# Mutations in an antibody Fv modeled against a Salicibibacter cation transporter

Target sequence: MKKIVFEIHPLTCVGCAKKIEDRFYEQSGILAINVYGQLGKILVRYDGSEINIEQLETILAELDYPIISKTTA

Starting design: VH: EVQLVESGGGVVQPGGSLRLSCAASGFTFSKFFMSWIRQAPGKGLEWVSGITRSGRSTYYRDSVKGRFTISRDNSRKTLYLQMNSLRAEDTAVYYCARLRRGSDSKPTGSYWGQGTTVTVSS VL: DIVMTQTPLSLPVTPGEPASISCRSNQDLSEDGFPPELEWYLQKPGQSPRLLIYKVSNRASGVPDRFSGSGAGTDFTLRISRVEAEDVGVYYCMQSNELPYTFGQGTKVDIK

Co-folded model of the target and the binder:
């Protein structure tokens, strides 16, 4: 199991956090996602043998959430 | 609403095999990580195995790895546990569970079946 | 594997009085400053486990407010402010920070 934290701009719309969650869970290899919308932080717990960081970044890019920073553990 | 119903438990000799099933309803089964958790008589809870929504990745506690195989059929909304080379210490009630996933936006529940009993005895 | 250790393992209680259960992990669960995935379950006699608390301190739906959770790092506590007869059962902490998910040994709460 691997973890990554993405920083995005804080979420201001109702349901945006759920939209992000649902889109990530459509991918195999996503074990858990925590969207801290007011902080603009997203913690993803994932299986690195099924999905990689670039694919995770692509999900956010497709939803039009530019990544400010990322931190791996 | 959300229901998980286990079946396939029974009495087997050491070295035998059983296949557990869990029928799911009341939620979109194909969107969730699913788990098997067991509880030996008079003992605590032990997570045994889990499977990703697609079924492509499977996870096992070390003591069952190589003997148990978790699988799912998303079209039938069913979770399976194939148990081979059974041992006395595998005797337990086996629960099918959709455990809570992390999220602050909308808390999700933790849902468990009523369990099915597996007894491994000579 | 992350080992979860509960104390006490048996907790006789008097109705109306407070109770506390401790859960300790062998690893810091607050990785990268995020809240731990630390849950508390109650298994009443003859029933399947029920989620009480998630992410250390959040009550699950339908859980009475006499139940509260706290803690950080490696040390976590479930508190019952006023024990009722219906609170009898075995309480488990569980971590889902990493696989395999692991439970504490359980704390059996009984009326004195």
């Amino acid at each position: 199991m691997k973890k990554i934290v993405f920083e995005i701009h804080p979420l201001t719309c109702v349901g945006c956090a759920k939209k992000i969650e649902d889109r990530f869970y459509e991918q195999s290899g996503i074990l858990a996602i925590n969207v801290y919308g007011q902080l603009g932080k997203i913690l993803v717990r994932y299986d690195g043998s099924e999905i990689n960081i670039e694919q995770l970044e692509t999900i956010l890019a497709e939803l039009d959430y530019p990544i400010i920073s990322k931190t791996t553990a | 609403e959300v229901q998980l119903v286990e079946s396939g438990g029974g009495v087997v000799q050491p070295g035998g095999s059983l296949r557990l099933s869990c029928a799911a309803s009341g939620f979109t089964f194909s969107k969730f990580f699913m788990s098997w958790i067991r509880q030996a008589p008079g003992k605590g809870l032990e997570w045994v195995s889990g499977i990703t929504r697609s079924g492509r990745s499977t996870y096992y506690r070390d003591s069952v790895k190589g003997r148990f195989t978790i699988s799912r059929d998303n079209s039938r909304k069913t979770l399976y546990l194939q148990m081979n080379s059974l041992r006395a210490e595998d005797t337990a009630v086996y629960y099918c569970a959709r455990l809570r996933r992390g999220s602050d936006s909308k808390p999700t529940g933790s849902y468990w079946g009523q369990g099915t009993t597996v007894t491994v005895s000579s | 594997d992350i080992v979860m250790t509960q104390t006490p393992l048996s907790l006789p209680v008097t109705p109306g009085e407070p109770a506390s259960i401790s859960c300790r992990s062998n690893q810091d669960l607050s990785e990268d400053g995020f809240p731990p995935e630390l849950e508390w379950y109650l298994q009443k006699p003859g029933q399947s486990p029920r989620l009480l608390i998630y992410k250390v301190s959040n009550r699950a739906s339908g859980v009475p407010d006499r139940f509260s959770g706290s803690g950080a790092g490696t040390d976590f506590t479930l508190r019952i402010s006023r024990v009722e007869a219906e609170d009898v059962g075995v309480y488990y902490c569980m971590q889902s920070n990493e696989l395999p998910y692991t439970f504490g040994q359980g704390t059996k709460v009984d009326i004195k």

The target is a cation transporter from Salicibibacter, possibly a single domain of it. The Fv's heavy CDRs meet target E21, Y25, S28, L31, I33, D47 and E50. Its light CDRs reach target M1 and a strand surface that includes K3, V5, N34, Y36, K41, L43 and R45.

All structures here are computed, and the binding outcomes drawn from them are predictions, not measurements. Residues are numbered sequentially along each chain, with binder positions labeled heavy or light. Each design is made from, and compared with, the best so far, called the working design.

## 1. Heavy S57I

The heavy S57I variant is predicted to bind the target less well than the starting design. In CDR-H2, heavy S57 hydrogen bonds to target D47 and E50, and its backbone also bonds to E50. The variant yields no reliable pose, but isoleucine, which is bulkier and lacks a hydroxyl, probably suits these carboxylates poorly. Serine stays.

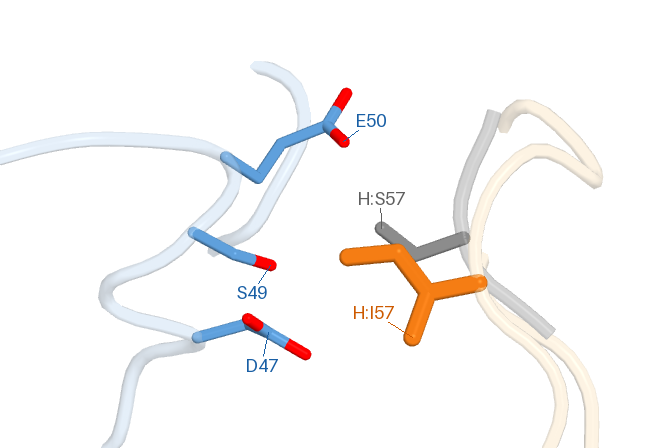
Heavy S57I beside target D47, S49 and E50, with the old side chain in gray, the new one in orange and target residues in blue. Each close-up shows one of several predicted models, with close polar atoms joined by dashes; the text follows the consensus of the predictions, so the two can differ.

## 2. Heavy S54E

In mutant heavy S54E, predicted binding is diminished. The original CDR-H2 serine hydrogen bonds to target S28, whereas the variant cannot be placed with confidence. Glutamate may be too long for that bond, and it could bring negative charge near target E50. The mutation is dropped.

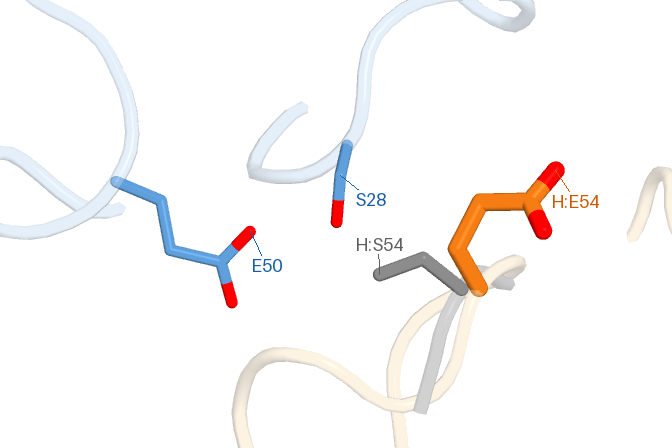
Heavy S54E near target S28 and E50, with the variant overlaid on the earlier design's pose.

## 3. Heavy R56K and G102R

The variant combining heavy R56K and G102R is expected to lose much of its affinity. Heavy R56 (CDR-H2) only grazes target S28 and E50, while heavy G102 (CDR-H3) lies lightly against target Y25, A32, I33 and N34. No dependable pose emerges. An arginine in place of glycine could crowd that surface, although the two mutations cannot be separated. Neither is kept.

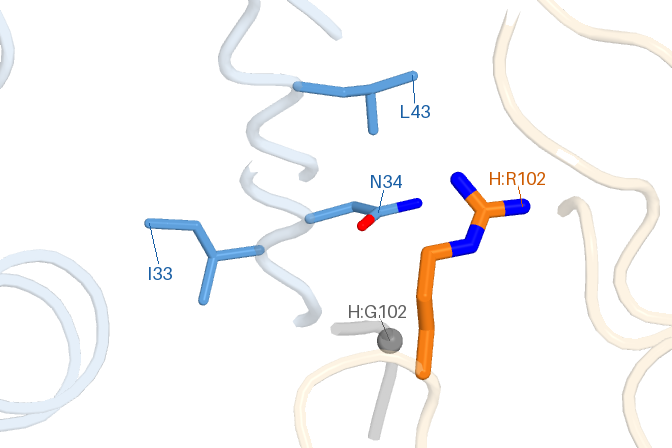
Heavy G102R with target I33, N34 and L43.

## 4. Heavy S57D and D104G

If heavy S57D and D104G were made, binding is predicted to be severely compromised. The first replaces the serine bonded to target D47 and E50, and the second removes a CDR-H3 aspartate in marginal contact with target E21. The resulting pose is uncertain. Repulsion between heavy D57 and the target's acids is plausible, and the new glycine may also loosen CDR-H3. The starting design remains the working design.

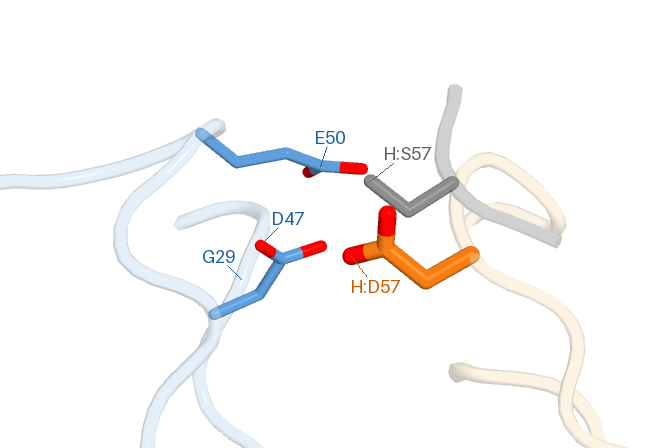
Heavy S57D with target G29, D47 and E50.

## 5. Heavy R53Q

Heavy R53Q strengthens predicted binding. In CDR-H2, the arginine rests against target Y25 and hydrogen bonds to its backbone. Glutamine instead lies against target S28 and bonds to the backbone of G29 and I30, while the heavy S54 backbone gains a bond to target S28. The shorter, neutral amide appears to match this loop's exposed backbone better. This variant becomes the working design.

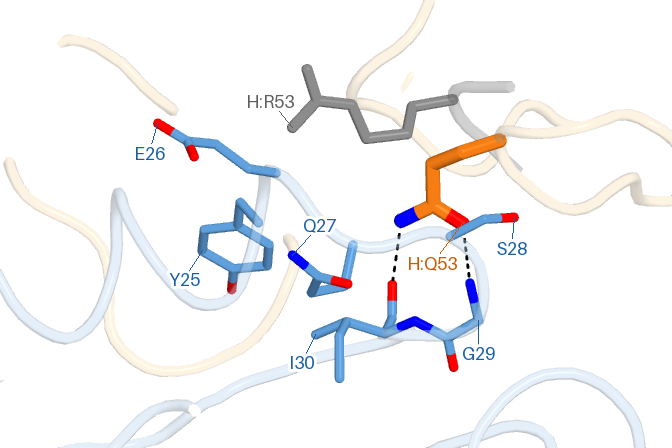
Heavy R53Q with the target segment from Y25 to I30.

## 6. Heavy R101Y

The heavy R101Y variant is computed to bind less well than the working design. The CDR-H3 arginine lies against target Y25, but tyrosine makes only slight contact with it. A long, flexible, cationic side chain may settle against the aromatic ring more readily than a second ring can. Arginine is retained.

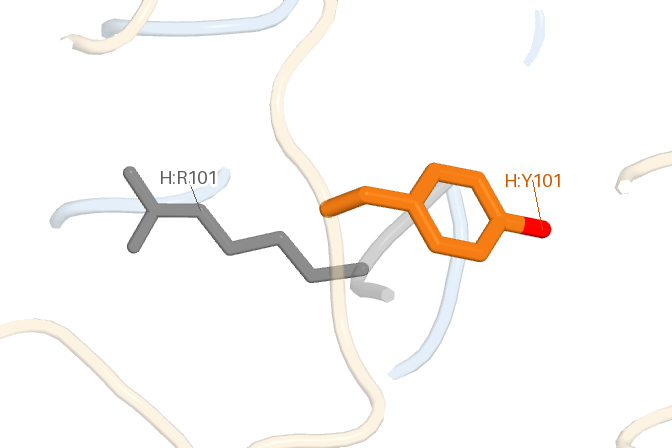
Heavy R101Y, with the old binder overlaid on the new pose and no target residue near enough to be drawn.

## 7. Light P35K

Mutant light P35K shows diminished binding in the prediction. The CDR-L1 proline sits against target Y36. With lysine, the backbone hydrogen bonds to target N34 and Y36, but the proline's packing is gone and neighboring light F34 loses contact with target K41. The new bonds apparently do not repay the lost packing and, perhaps, loop rigidity. The mutation is not carried forward.

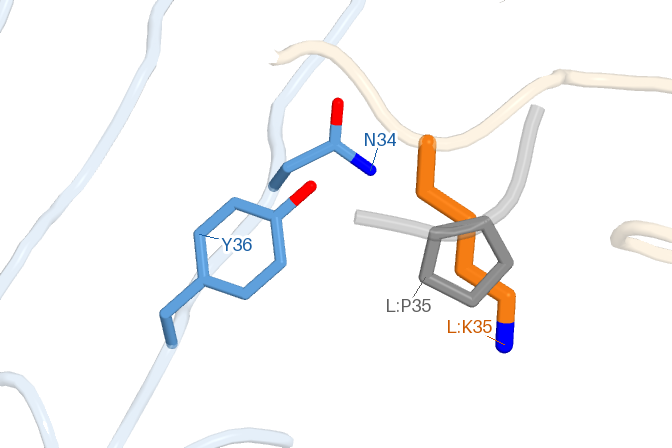
Light P35K with target N34 and Y36, the old binder overlaid on the new pose.

## 8. Heavy R101G

The heavy R101G variant is expected to lose affinity. Glycine scarcely reaches target Y25, and heavy S103 loses its hydrogen bond to target E21. Since both tyrosine and glycine give up close contact with Y25, arginine's fit against that ring probably matters, and it may also steady CDR-H3. The working design is unchanged.

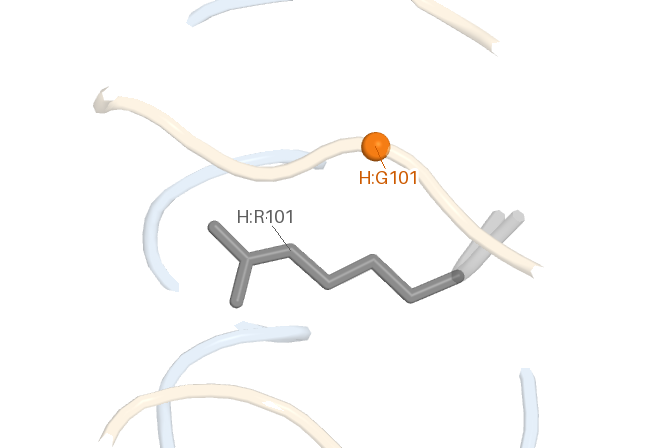
Heavy R101G, with the old binder overlaid on the new pose and no target residue within drawing range.

## 9. Heavy R56S

If heavy R56S were made, the modeling suggests that binding would improve. In the working design, heavy R56 forms a salt bridge with target E50. Serine replaces this with a hydrogen bond, and light E31 loses its packing against target K3. These contacts do not readily explain the gain, although a short side chain may cost less to immobilize. R56S joins R53Q in the working design.

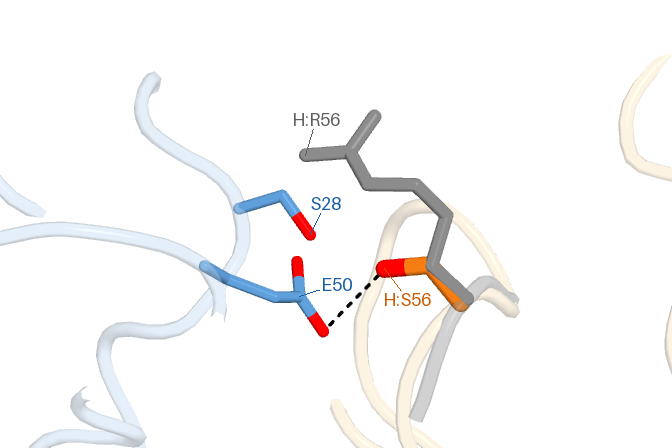
Heavy R56S with target S28 and E50.

## 10. Heavy S57R

Heavy S57R greatly weakens predicted binding. The serine now hydrogen bonds to target D47, S49 and E50 and fits closely against E50. Arginine gives no trustworthy pose, despite a charge complementary to the site. Together with the isoleucine and aspartate designs, this suggests a need for a small, neutral hydrogen-bonding group. Serine is kept.

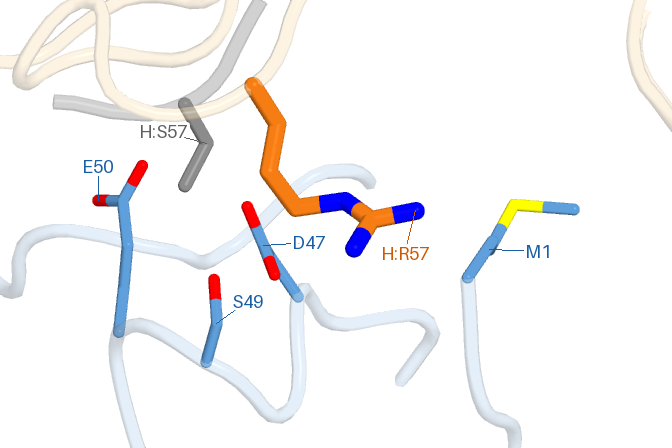
Heavy S57R with target M1, D47, S49 and E50.

## 11. Heavy G102V and light E37Y

The variant with heavy G102V and light E37Y is predicted to bind far worse. Valine turns the glycine's glancing contact into packing against target A32, while tyrosine forfeits the hydrogen bond from light E37 (CDR-L1) to target N34 and only brushes the strand.

Elsewhere, heavy K31 gains a salt bridge with target E26, and heavy T52 bonds to target S28. However, heavy Q53 loses its bonds to the target G29 and I30 backbone, and heavy S57 loses target S49. Added bulk may shift the Fv, though either mutation could be responsible. Both are discarded.

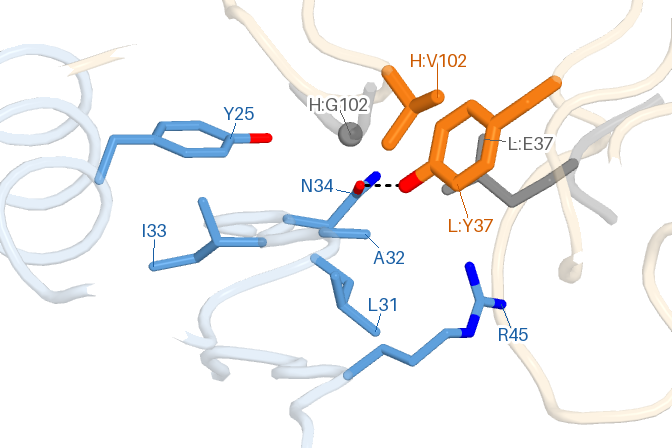
Heavy G102V and light E37Y with target Y25, L31, A32, I33, N34 and R45.

## 12. Heavy S103D and light E37N

In the double mutant heavy S103D, light E37N, computed binding is sharply diminished. Heavy S103, in CDR-H3, hydrogen bonds to target E21, N34 and the backbone of I33 and V35. Aspartate keeps some of the backbone bonding and adds a bond to target Y25, but it places a negative charge near E21, which also loses its bond with heavy S105. Light N37, shorter than glutamate, no longer bonds to target N34. Repulsion and lost bonds may both contribute, and neither mutation is adopted.

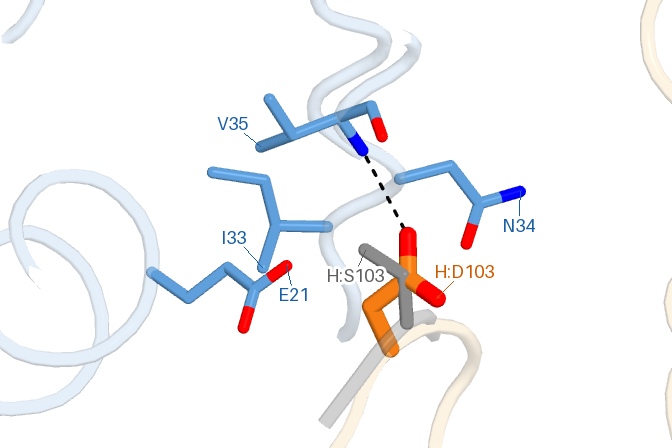
Heavy S103D with target E21, I33, N34 and V35.

## 13. Heavy S56H and light F34Q

The variant carrying heavy S56H and light F34Q is expected to gain affinity. Histidine trades the serine's hydrogen bond to target E50 for packing against it. In CDR-L1, glutamine maintains the phenylalanine's contact with target Y36. Nearby, light D32 gains packing with target V5 and a salt bridge to K41, and the light N97 backbone bonds to target K3. The light chain may be seated better, but neither mutation can be credited alone. Both enter the working design.

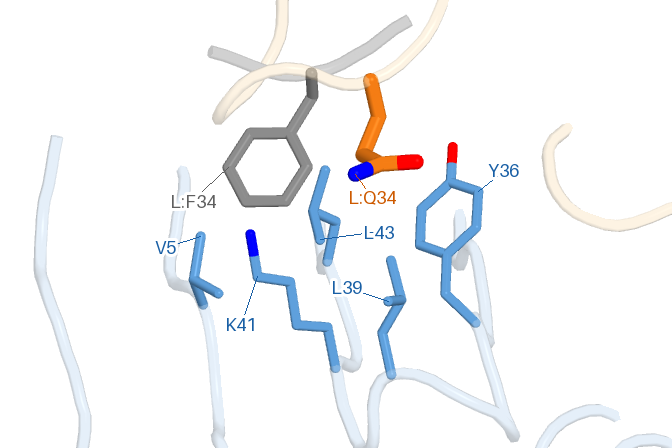
Light F34Q with target V5, Y36, L39, K41 and L43.

## 14. Heavy Y59L

If heavy Y59L were made, modeled binding would be badly compromised. The CDR-H2 tyrosine hydrogen bonds to target D47, whereas leucine makes no persistent contact. Light E98 also loses its salt bridge with target K3, although light E31 gains packing against target L43. Tyrosine's reach and hydroxyl probably both matter, and it is retained.

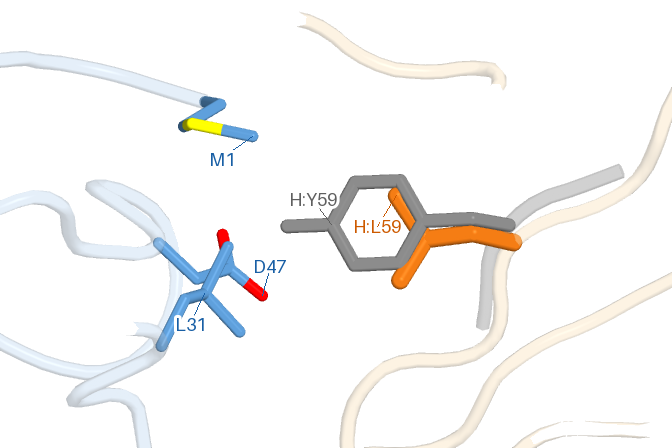
Heavy Y59L with target M1, L31 and D47.

## 15. Heavy S54Y and Y59P

Heavy S54Y with Y59P markedly weakens predicted binding. Heavy Y54 leans against target S28 but loses the serine's hydrogen bonds to S28 and E50. Heavy P59 gives up the bond to target D47 and has no lasting contact. Heavy H56 gains bonds to target E50, while the heavy S57 side chain loses its bonds to S49 and E50. Disruption of the CDR-H2 polar network is a likely cause, with each mutation's share unresolved. The pair is rejected.

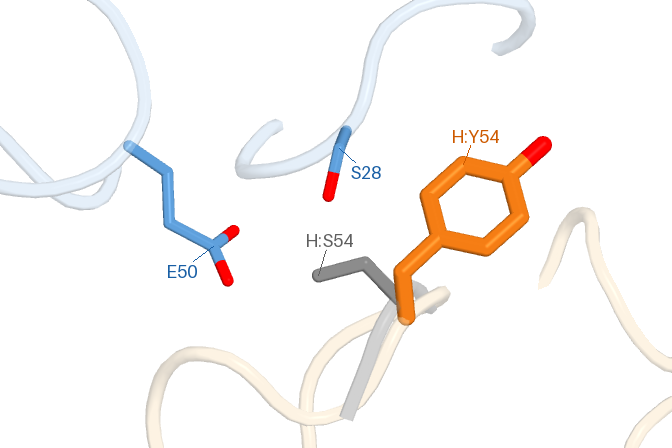
Heavy S54Y with target S28 and E50.

## Final design

The best overall is design 13, which differs from the start by heavy R53Q, heavy R56H (by way of serine) and light F34Q. Its interface is modeled with confidence, and it is predicted to bind far better than the starting design.

Final sequence: VH: EVQLVESGGGVVQPGGSLRLSCAASGFTFSKFFMSWIRQAPGKGLEWVSGITQSGHSTYYRDSVKGRFTISRDNSRKTLYLQMNSLRAEDTAVYYCARLRRGSDSKPTGSYWGQGTTVTVSS VL: DIVMTQTPLSLPVTPGEPASISCRSNQDLSEDGQPPELEWYLQKPGQSPRLLIYKVSNRASGVPDRFSGSGAGTDFTLRISRVEAEDVGVYYCMQSNELPYTFGQGTKVDIK

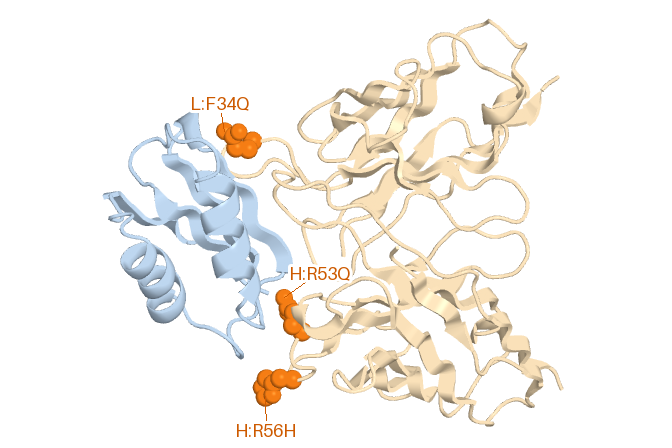
The final complex, with the target in pale blue, the binder in pale orange and side chains that differ from the start as orange spheres.

## What the predictions favor

Against the target's S28–I30 loop and its acidic D47–E50 patch, the predictions favor neutral hydrogen-bonding side chains: glutamine at heavy 53, small serines at heavy 54 and 57, and tyrosine at heavy 59 to reach D47. Heavy 56 is more permissive, accepting serine and, alongside light Q34, histidine. Complementary charge alone does not appear sufficient here.

In CDR-H3, they favor heavy R101 against target Y25. On the target's strands, they favor light P35 against Y36, and the final model pairs light E31, D32, E37 and E98 with the basic K3, K41 and R45. Heavy G102, heavy S103 near target E21, and light E37 at target N34 also seem worth preserving, although each is changed only in combination.

The predictions argue against bulk at heavy 54, 57 and 102, new acidic groups near target E21, D47 or E50, and exchanging hydrogen-bonding hydroxyls for aliphatic side chains.